A binder for this site on the cytosine methyltransferase of Maribacter sp. 4G9 faced a mixed chemical problem. Across helices, strands and loops, the surface set glutamates, lysines and arginine beside nonpolar side chains, and covering the nonpolar parts meant finding partners for any polar groups that lost their water.

The target sequence was: MANKHHNRKEFLDRRKELRKNLTPAEAFLWKHLKAKQLESRKFHKQHSIDWYIVDFYCPSEKLIIELDGQVHMNPTAQEYDEKRTEHIENLGLKVIRFENKMVFENLPSILEEIKKNFTSSSL

The starting binder, a 113-residue nanobody, was: QVQLVESGGGLVQPGRSLRLSCAASGYTSSTDTMAWYRQAPGKQRELVASIYKAGTTYYADSVKGRFTISRDNGKNTVYLQMNSLKPEDTAVYYCNVGDDDYWGQGTQVTVSS

Predicted complex (target, then binder):
């Protein structure tokens, strides 16, 4: 079930598909997630879930991390974000979100908050 | 539409306490962070404290040990308990719930003898 939903290229999130690079906030957080350095958890960046691309995904924790620098005032964009989150959570994945500015201003607390969402034993 | 309503500000003497509240409505849950910022006249807005959904907190060095942030997730409300207030704490205080584009009118805190 979950594996057929991951990395499905025919349904990629159009907004993230068009950008090839991490945002500055994504790049900064990635430096602290990569190479299993956060409590031995493997994270993937820009991971596909059905037709969506998520910023970071930890398979062992079924945890998705999203960095969001804006809340759209456009009702269509708000509906898209709500449907996206609902769809992902219906697959049994947990979504946590952080503001881009907090990644730069408050990184130690963000890493602590991420770790508080780990439910399995440290590998 | 997200709406933020700050309250609890006022004029107090140094050493006294105030409790700020912020109720958020129309919140989309695009982030898990709630925070208090402040802006003194002629200064940039600065982060005072933040709290995450799982309970992680952050405090600026200037307020550590004196201010306590808390949240009520059931009411979508964030609080700032401000003890041992100093004249340097005088500012307009704002809450924020996930986007730099959504700010309320703020609540004035004035610490003066």
């Amino acid at each position: 079930m979950a594996n057929k939903h991951h990395n499905r290229k025919e349904f990629l999130d159009r907004r993230k598909e068009l950008r090839k690079n991490l945002t500055p906030a994504e790049a900064f957080l990635w430096k602290h997630l990569k190479a299993k350095q956060l409590e031995s958890r493997k994270f993937h960046k820009q991971h596909s879930i059905d037709w969506y691309i998520v910023d970071f995904y930890c398979p062992s924790e079924k945890l998705i991390i999203e960095l969001d620098g804006q809340v759209h005032m456009n009702p269509t964009a708000q509906e898209y974000d709500e449907k996206r989150t609902e769809h992902i959570e219906n697959l049994g994945l947990k979504v946590i979100r952080f503001e881009n500015k907090m990644v730069f201003e408050n990184l130690p607390s963000i890493l602590e908050e991420i770790k508080k969402n780990f439910t399995s034993s440290s590998l | 539409q997200v709406q933020l309503v700050e309250s609890g500000g006022g004029l107090v003497q140094p050493g006294r306490s105030l409790r700020l509240s912020c109720a958020a409505s129309g919140y989309t849950s695009s982030t898990d962070t709630m925070a208090w910022y402040r802006q003194a006249p002629g200064k940039q807005r600065e982060l005072v404290a933040s709290i995450y959904k799982a309970g992680t907190t952050y405090y600026a060095d200037s307020v550590k040990g004196r201010f306590t942030i808390s949240r009520d997730n059931g009411k979508n409300t964030v609080y700032l308990q401000m003890n041992s207030l100093k004249p340097e704490d005088t500012a307009v205080y704002y809450c924020n719930v996930g986007d730099d584009d959504y700010w309320g009118q703020g609540t004035q805190v004035t610490v003066s003898s």

Every statement here about binding rests on a computed assessment of a predicted structure, with nothing measured. Residues were numbered sequentially along each chain rather than by an antibody scheme. Each mutant was made from and compared with the reference, meaning the best design up to that point.

The first mutant combined K to R at position 53 with Y to A at position 58, both in CDR2, and was predicted to stick to the target worse than the starting design. Binder K53 had only grazed target E113, while Y58 had rested against target N106. The mutant could not be placed reliably, so its contacts were unknown. Losing an aromatic ring was the larger chemical change, but the pairing did not separate the effects.

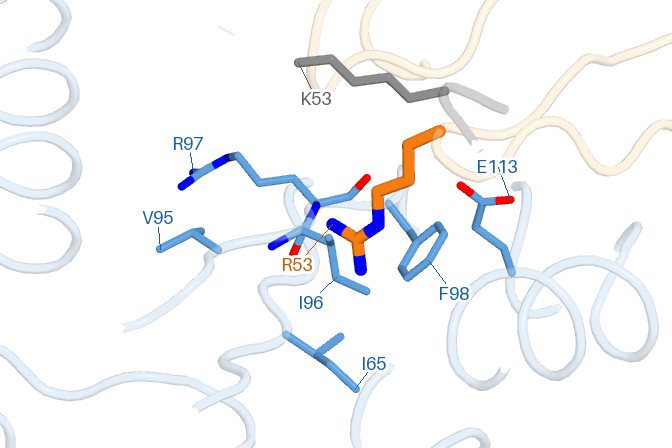
K to R at position 53, overlaid on the reference pose near target V95, R97 and E113, with the old side chain gray, the new one orange and target residues blue. These views use one predicted model apiece and draw its polar contacts as dashes; the text follows the consensus of the predictions, so the two can differ.

With T to I at position 31 and Y to A at position 58, the modelled grip loosened. Binder T31, in CDR1, had lain against target E99, and no dependable structure showed what isoleucine did there. The mutation shared with the previous mutant cast suspicion on losing the ring beside target N106.

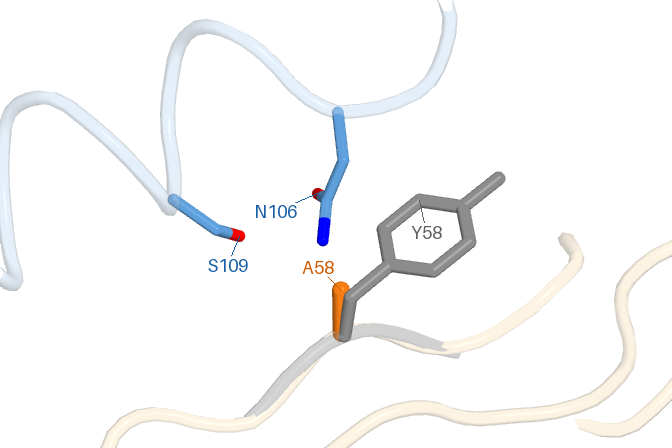
Y to A at position 58, overlaid on the reference pose beside target N106 and S109.

T to L at position 28 with S to E at position 29 made, by the model's reckoning, a weaker binder. In CDR1, T28 had contacted target Q78 and S29 had skimmed target R97. Glutamate might in principle have paired with that arginine, but no trustworthy arrangement emerged, and neither mutation could be blamed alone.

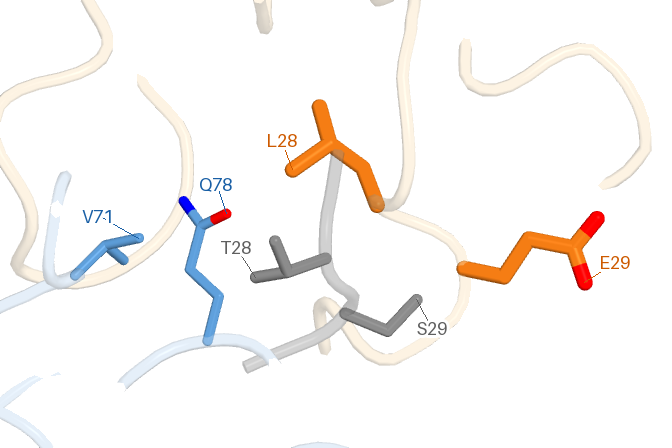
T to L at position 28 and S to E at position 29, overlaid on the reference pose with target V71 and Q78.

Binding was evaluated for Y to E at position 102, which was predicted to hurt it. This CDR3 tyrosine had leaned on target M73. Although the mutant's placement was uncertain, a charged carboxylate seemed a poor substitute for a broad ring against methionine's nonpolar side chain.

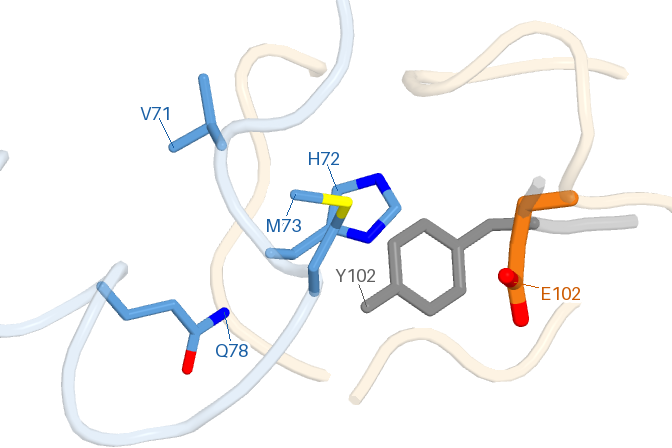
Y to E at position 102, with target V71, H72, M73 and Q78.

The binder bearing S to K at position 50 and A to G at position 54 was expected to stick less well than the reference. In CDR2, S50 had hydrogen-bonded to target N106, while A54 had touched target K116 and bonded through its backbone to target E113. The new contacts were unresolved. Lysine may have been too long for the serine's role, or glycine may have cost a methyl contact and made the loop floppier.

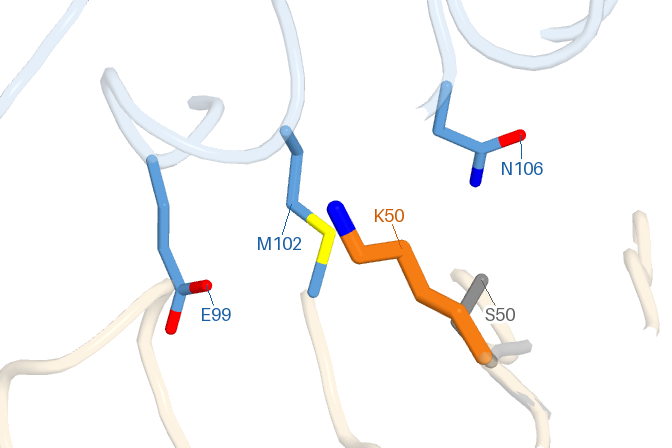
S to K at position 50, overlaid on the reference pose near target E99, M102 and N106.

After Y to W at position 58, the predicted grip neither tightened nor loosened. Tryptophan kept the contact with target N106 and added a hydrogen bond to it. Another aromatic ring apparently served about equally well, with the new bond perhaps only replacing one to water. The reference kept its tyrosine.

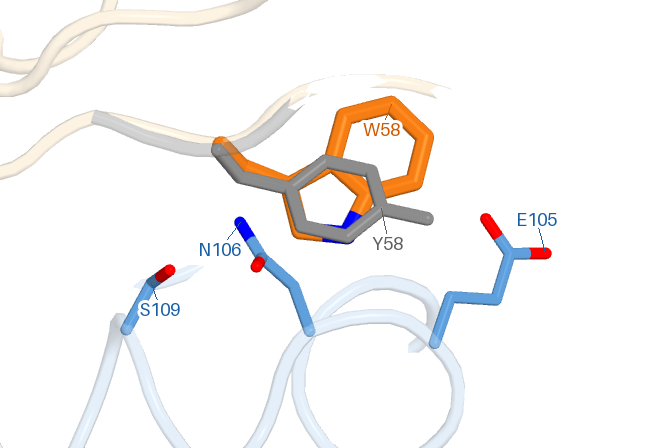
Y to W at position 58, with target E105, N106 and S109.

The mutant with D to Y at position 32 and T to S at position 56 was a weaker binder in the model's estimation. Binder D32 had formed a backbone-to-backbone hydrogen bond with target R97. Binder T56 had nestled against S109, E112 and E113 on a target helix, hydrogen-bonding to E113. Without a credible mutant structure, both explanations stayed open: bulky tyrosine could have disturbed the backbone pairing, and serine lacked threonine's methyl group for packing.

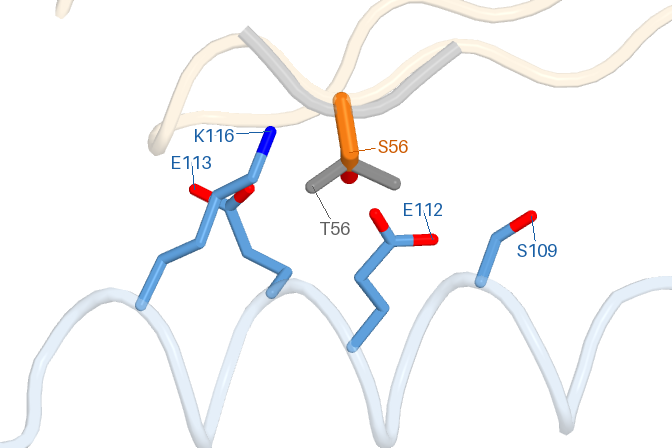
T to S at position 56, overlaid on the reference pose against target S109, E112, E113 and K116.

Evaluated alone, T to R at position 56 hurt computed binding. A positive charge might have seemed suited to target E112 and E113, yet the model found no convincing way to seat the mutant. The likely reading was that threonine's compact fit and hydrogen bond at the helix were worth more than an opposite charge on a long side chain.

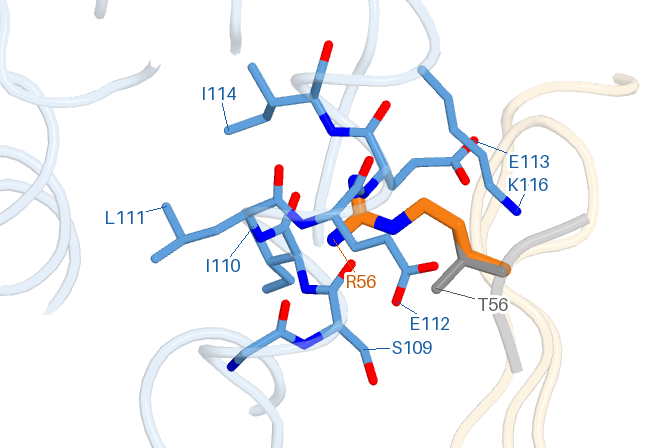
T to R at position 56, overlaid on the reference pose along target S109, E112, E113 and K116.

Carrying Y to N at position 52 and T to R at position 56, the binder was predicted to adhere worse than the reference. Binder Y52 had lain against target F98, S109, I110 and E113 and hydrogen-bonded to N106. Asparagine could hardly have covered the same surface, but the complex was unresolved, and the arginine had already been unfavorable by itself.

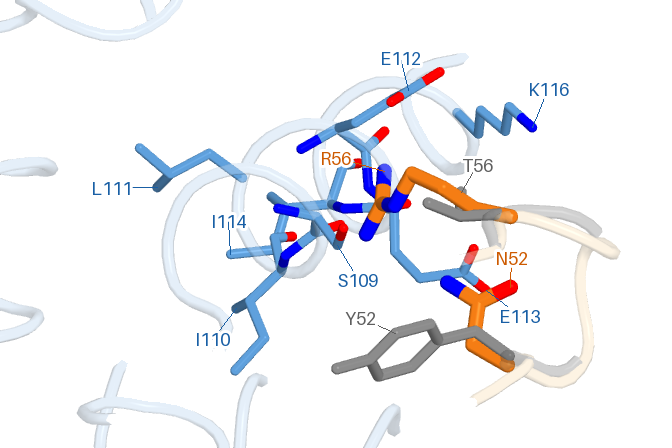
Y to N at position 52 and T to R at position 56, overlaid on the reference pose near target S109, I110, E112 and E113.

With S to Y at position 30 and G to H at position 55, the computed grip slackened. Binder S30 had brushed target D68, V71 and R97, and G55 had been just within reach of target E113 and K116. The mutant had no reliable placement. Light contact may not have meant room for a ring, or CDR2 may have needed glycine's backbone freedom.

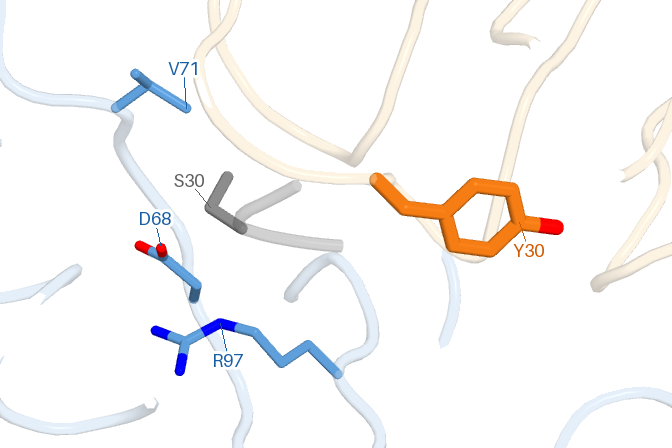
S to Y at position 30, overlaid on the reference pose with target D68, V71 and R97.

By the model's reckoning, N to R at position 96 gave about as good a binder as the reference. This CDR3 asparagine had scarcely met target K101, and arginine put a like charge close to it. Binder D100 lost its packing and salt bridge with that lysine, while the backbone of binder T57 gained a hydrogen bond to target S109. The changes may have offset one another, and the mutation was not kept.

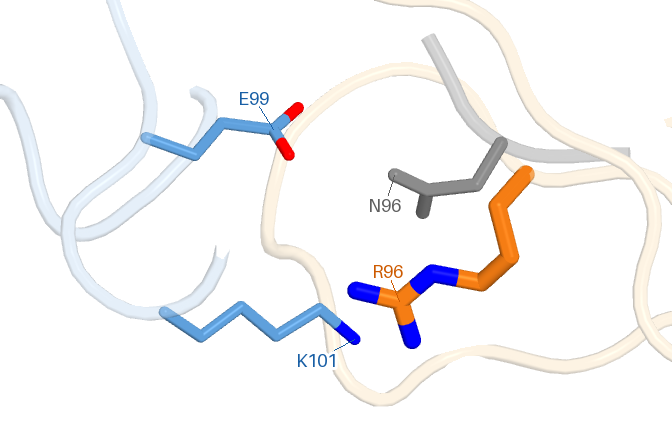
N to R at position 96, with target E99 and K101.

Binding was evaluated for T to I at position 31 with K to R at position 53, which together helped in the prediction. Binder I31 gave up threonine's contact with target E99 and found no steady partner. Where lysine had only grazed target E113, R53 bonded to it through its own backbone and also hydrogen-bonded to the backbone of target V95. Elsewhere, binder Y27 and D99 gained contact with target M73, while packing was lost between binder Y52 and target I110 and between binder D100 and target K101. Arginine's link between strand and helix was a plausible source of the gain, although neither mutation was tested alone. Both were carried forward in the new reference.

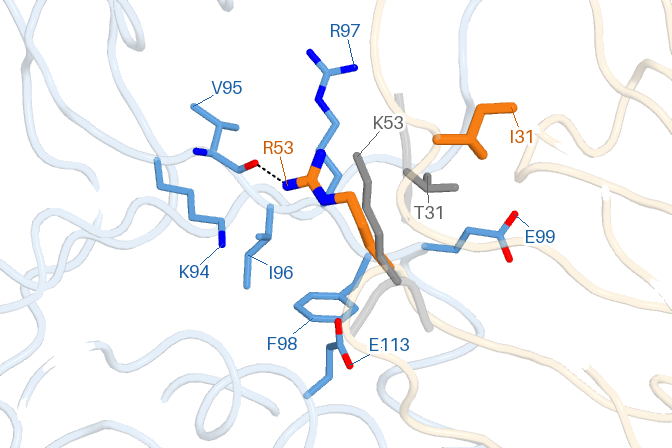
K to R at position 53 and T to I at position 31, with target V95, R97, E99 and E113.

The binder bearing T to D at position 33 and Y to M at position 58 was predicted to stick far worse than this reference. There, binder T33 had lightly touched target R97, and Y58 still lay against target N106. No firm picture of the mutant emerged. Aspartate may have been costly to strip of water, and flexible methionine may have replaced the flat ring poorly.

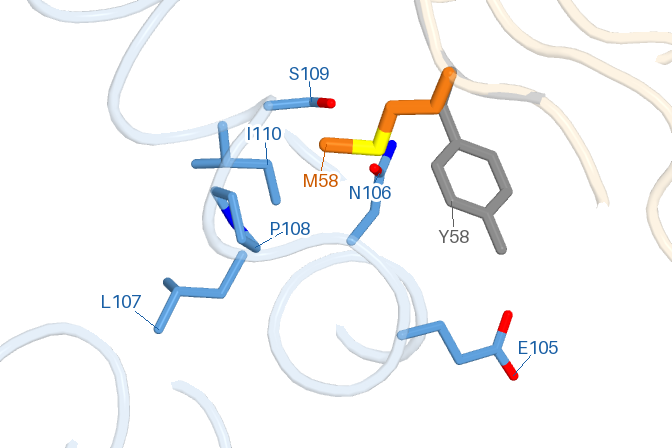
Y to M at position 58, overlaid on the reference pose near target E105, N106 and S109.

With Y to A at position 58 alone, the modelled grip loosened greatly. The complex could not be resolved, but a methyl group presumably could not cover target N106 as tyrosine or tryptophan had. This suggested that the same alanine had masked any benefit from positions 31 or 53 in the first two mutants.

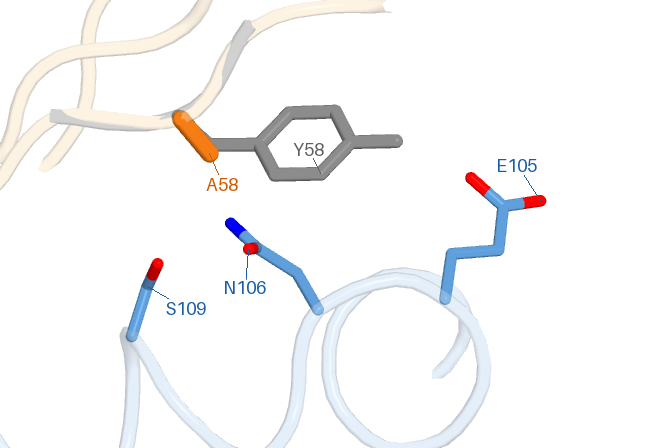
Y to A at position 58, overlaid on the reference pose with target E105, N106 and S109.

T to F at position 33 produced, in the model's judgment, a far stronger binder. Threonine had made glancing contact with target R97, and phenylalanine made similarly faint contact with target M102. These contacts did not explain so large a gain. The ring might have suited the methionine's nonpolar surroundings or steadied the binder's own loops, but that was conjecture. This mutant became the reference.

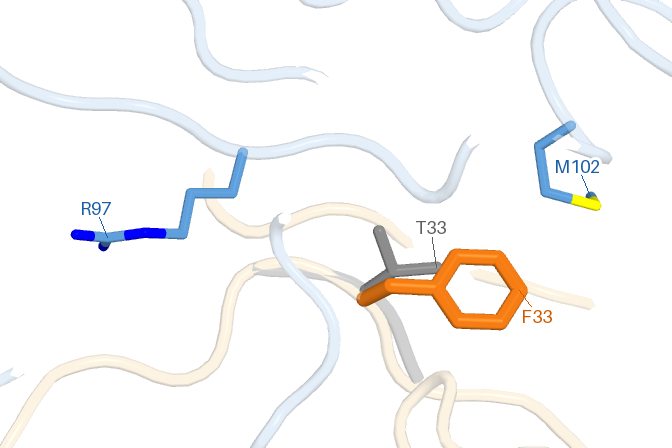
T to F at position 33, with target R97 and M102.

On evaluation, Y to H at position 52 hurt predicted binding severely. The tyrosine had sat against target F98 and E113, spanning strand and helix, and the histidine mutant could not be positioned with any certainty. Its smaller, more polar ring probably failed to fill that space, so aromatic character alone seemed insufficient.

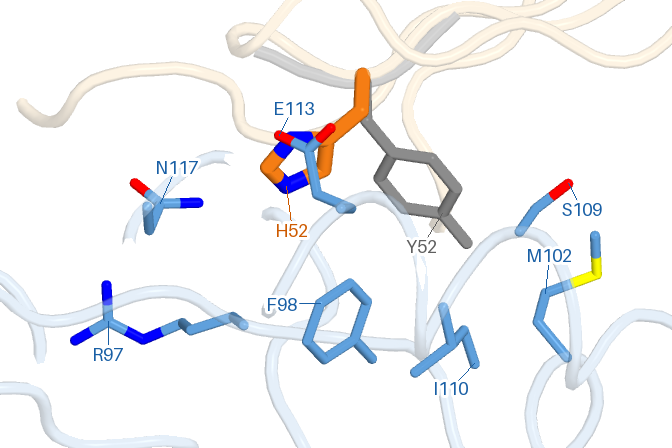
Y to H at position 52, overlaid on the reference pose among target F98, M102, I110 and E113.

The binder with T to S at position 28 was expected to stick about as well as the reference. By this stage binder T28 hydrogen-bonded to target E82, and serine preserved that bond. The methyl group appeared dispensable, and the reference stayed unchanged.

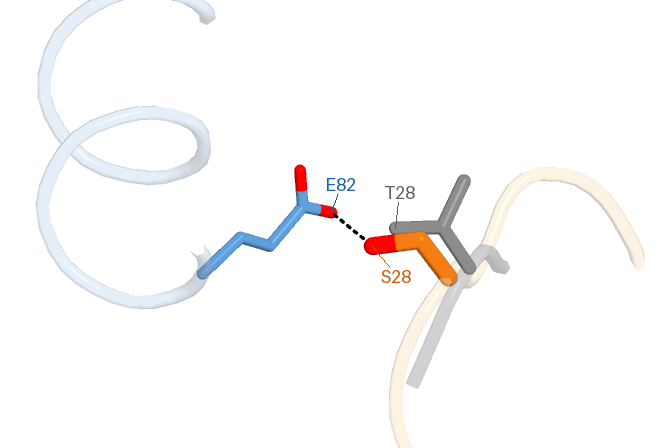
T to S at position 28, with target E82.

The best design overall carried T to I at position 31, T to F at position 33 and K to R at position 53. It had a confidently modelled interface and was predicted to bind far better than the starting nanobody.

Its sequence was: QVQLVESGGGLVQPGRSLRLSCAASGYTSSIDFMAWYRQAPGKQRELVASIYRAGTTYYADSVKGRFTISRDNGKNTVYLQMNSLKPEDTAVYYCNVGDDDYWGQGTQVTVSS

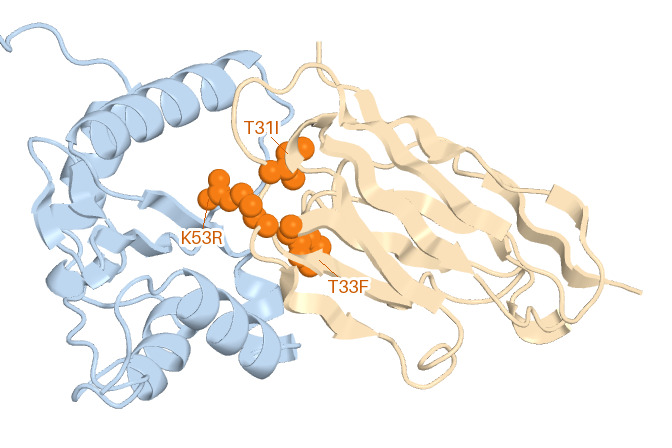
The whole final complex, with the target pale blue, the binder pale orange and the side chains that differ from the start as orange spheres.

Taken together, the predictions favored a binder with CDR2 fitted closely to the target. That meant tyrosine at position 52 against target F98 and E113, tyrosine or tryptophan at 58 against target N106, and compact, hydrogen-bonding threonine at 56 on the helix, supported by backbone bonds from binder R53 and A54 to target E113. They also favored phenylalanine at 33 and, as a pair, isoleucine at 31 with an arginine at 53 that reached the backbone of target V95.

Around that core, the favored design kept a small hydroxyl side chain at 28 for target E82, D32 against target I96 and R97, a salt bridge from D100 to target K101, and tyrosine at 102 against target M73. The predictions argued against shrinking the rings at 52 or 58, putting glutamate at 102, or placing arginine at 56 merely because acidic residues lay nearby.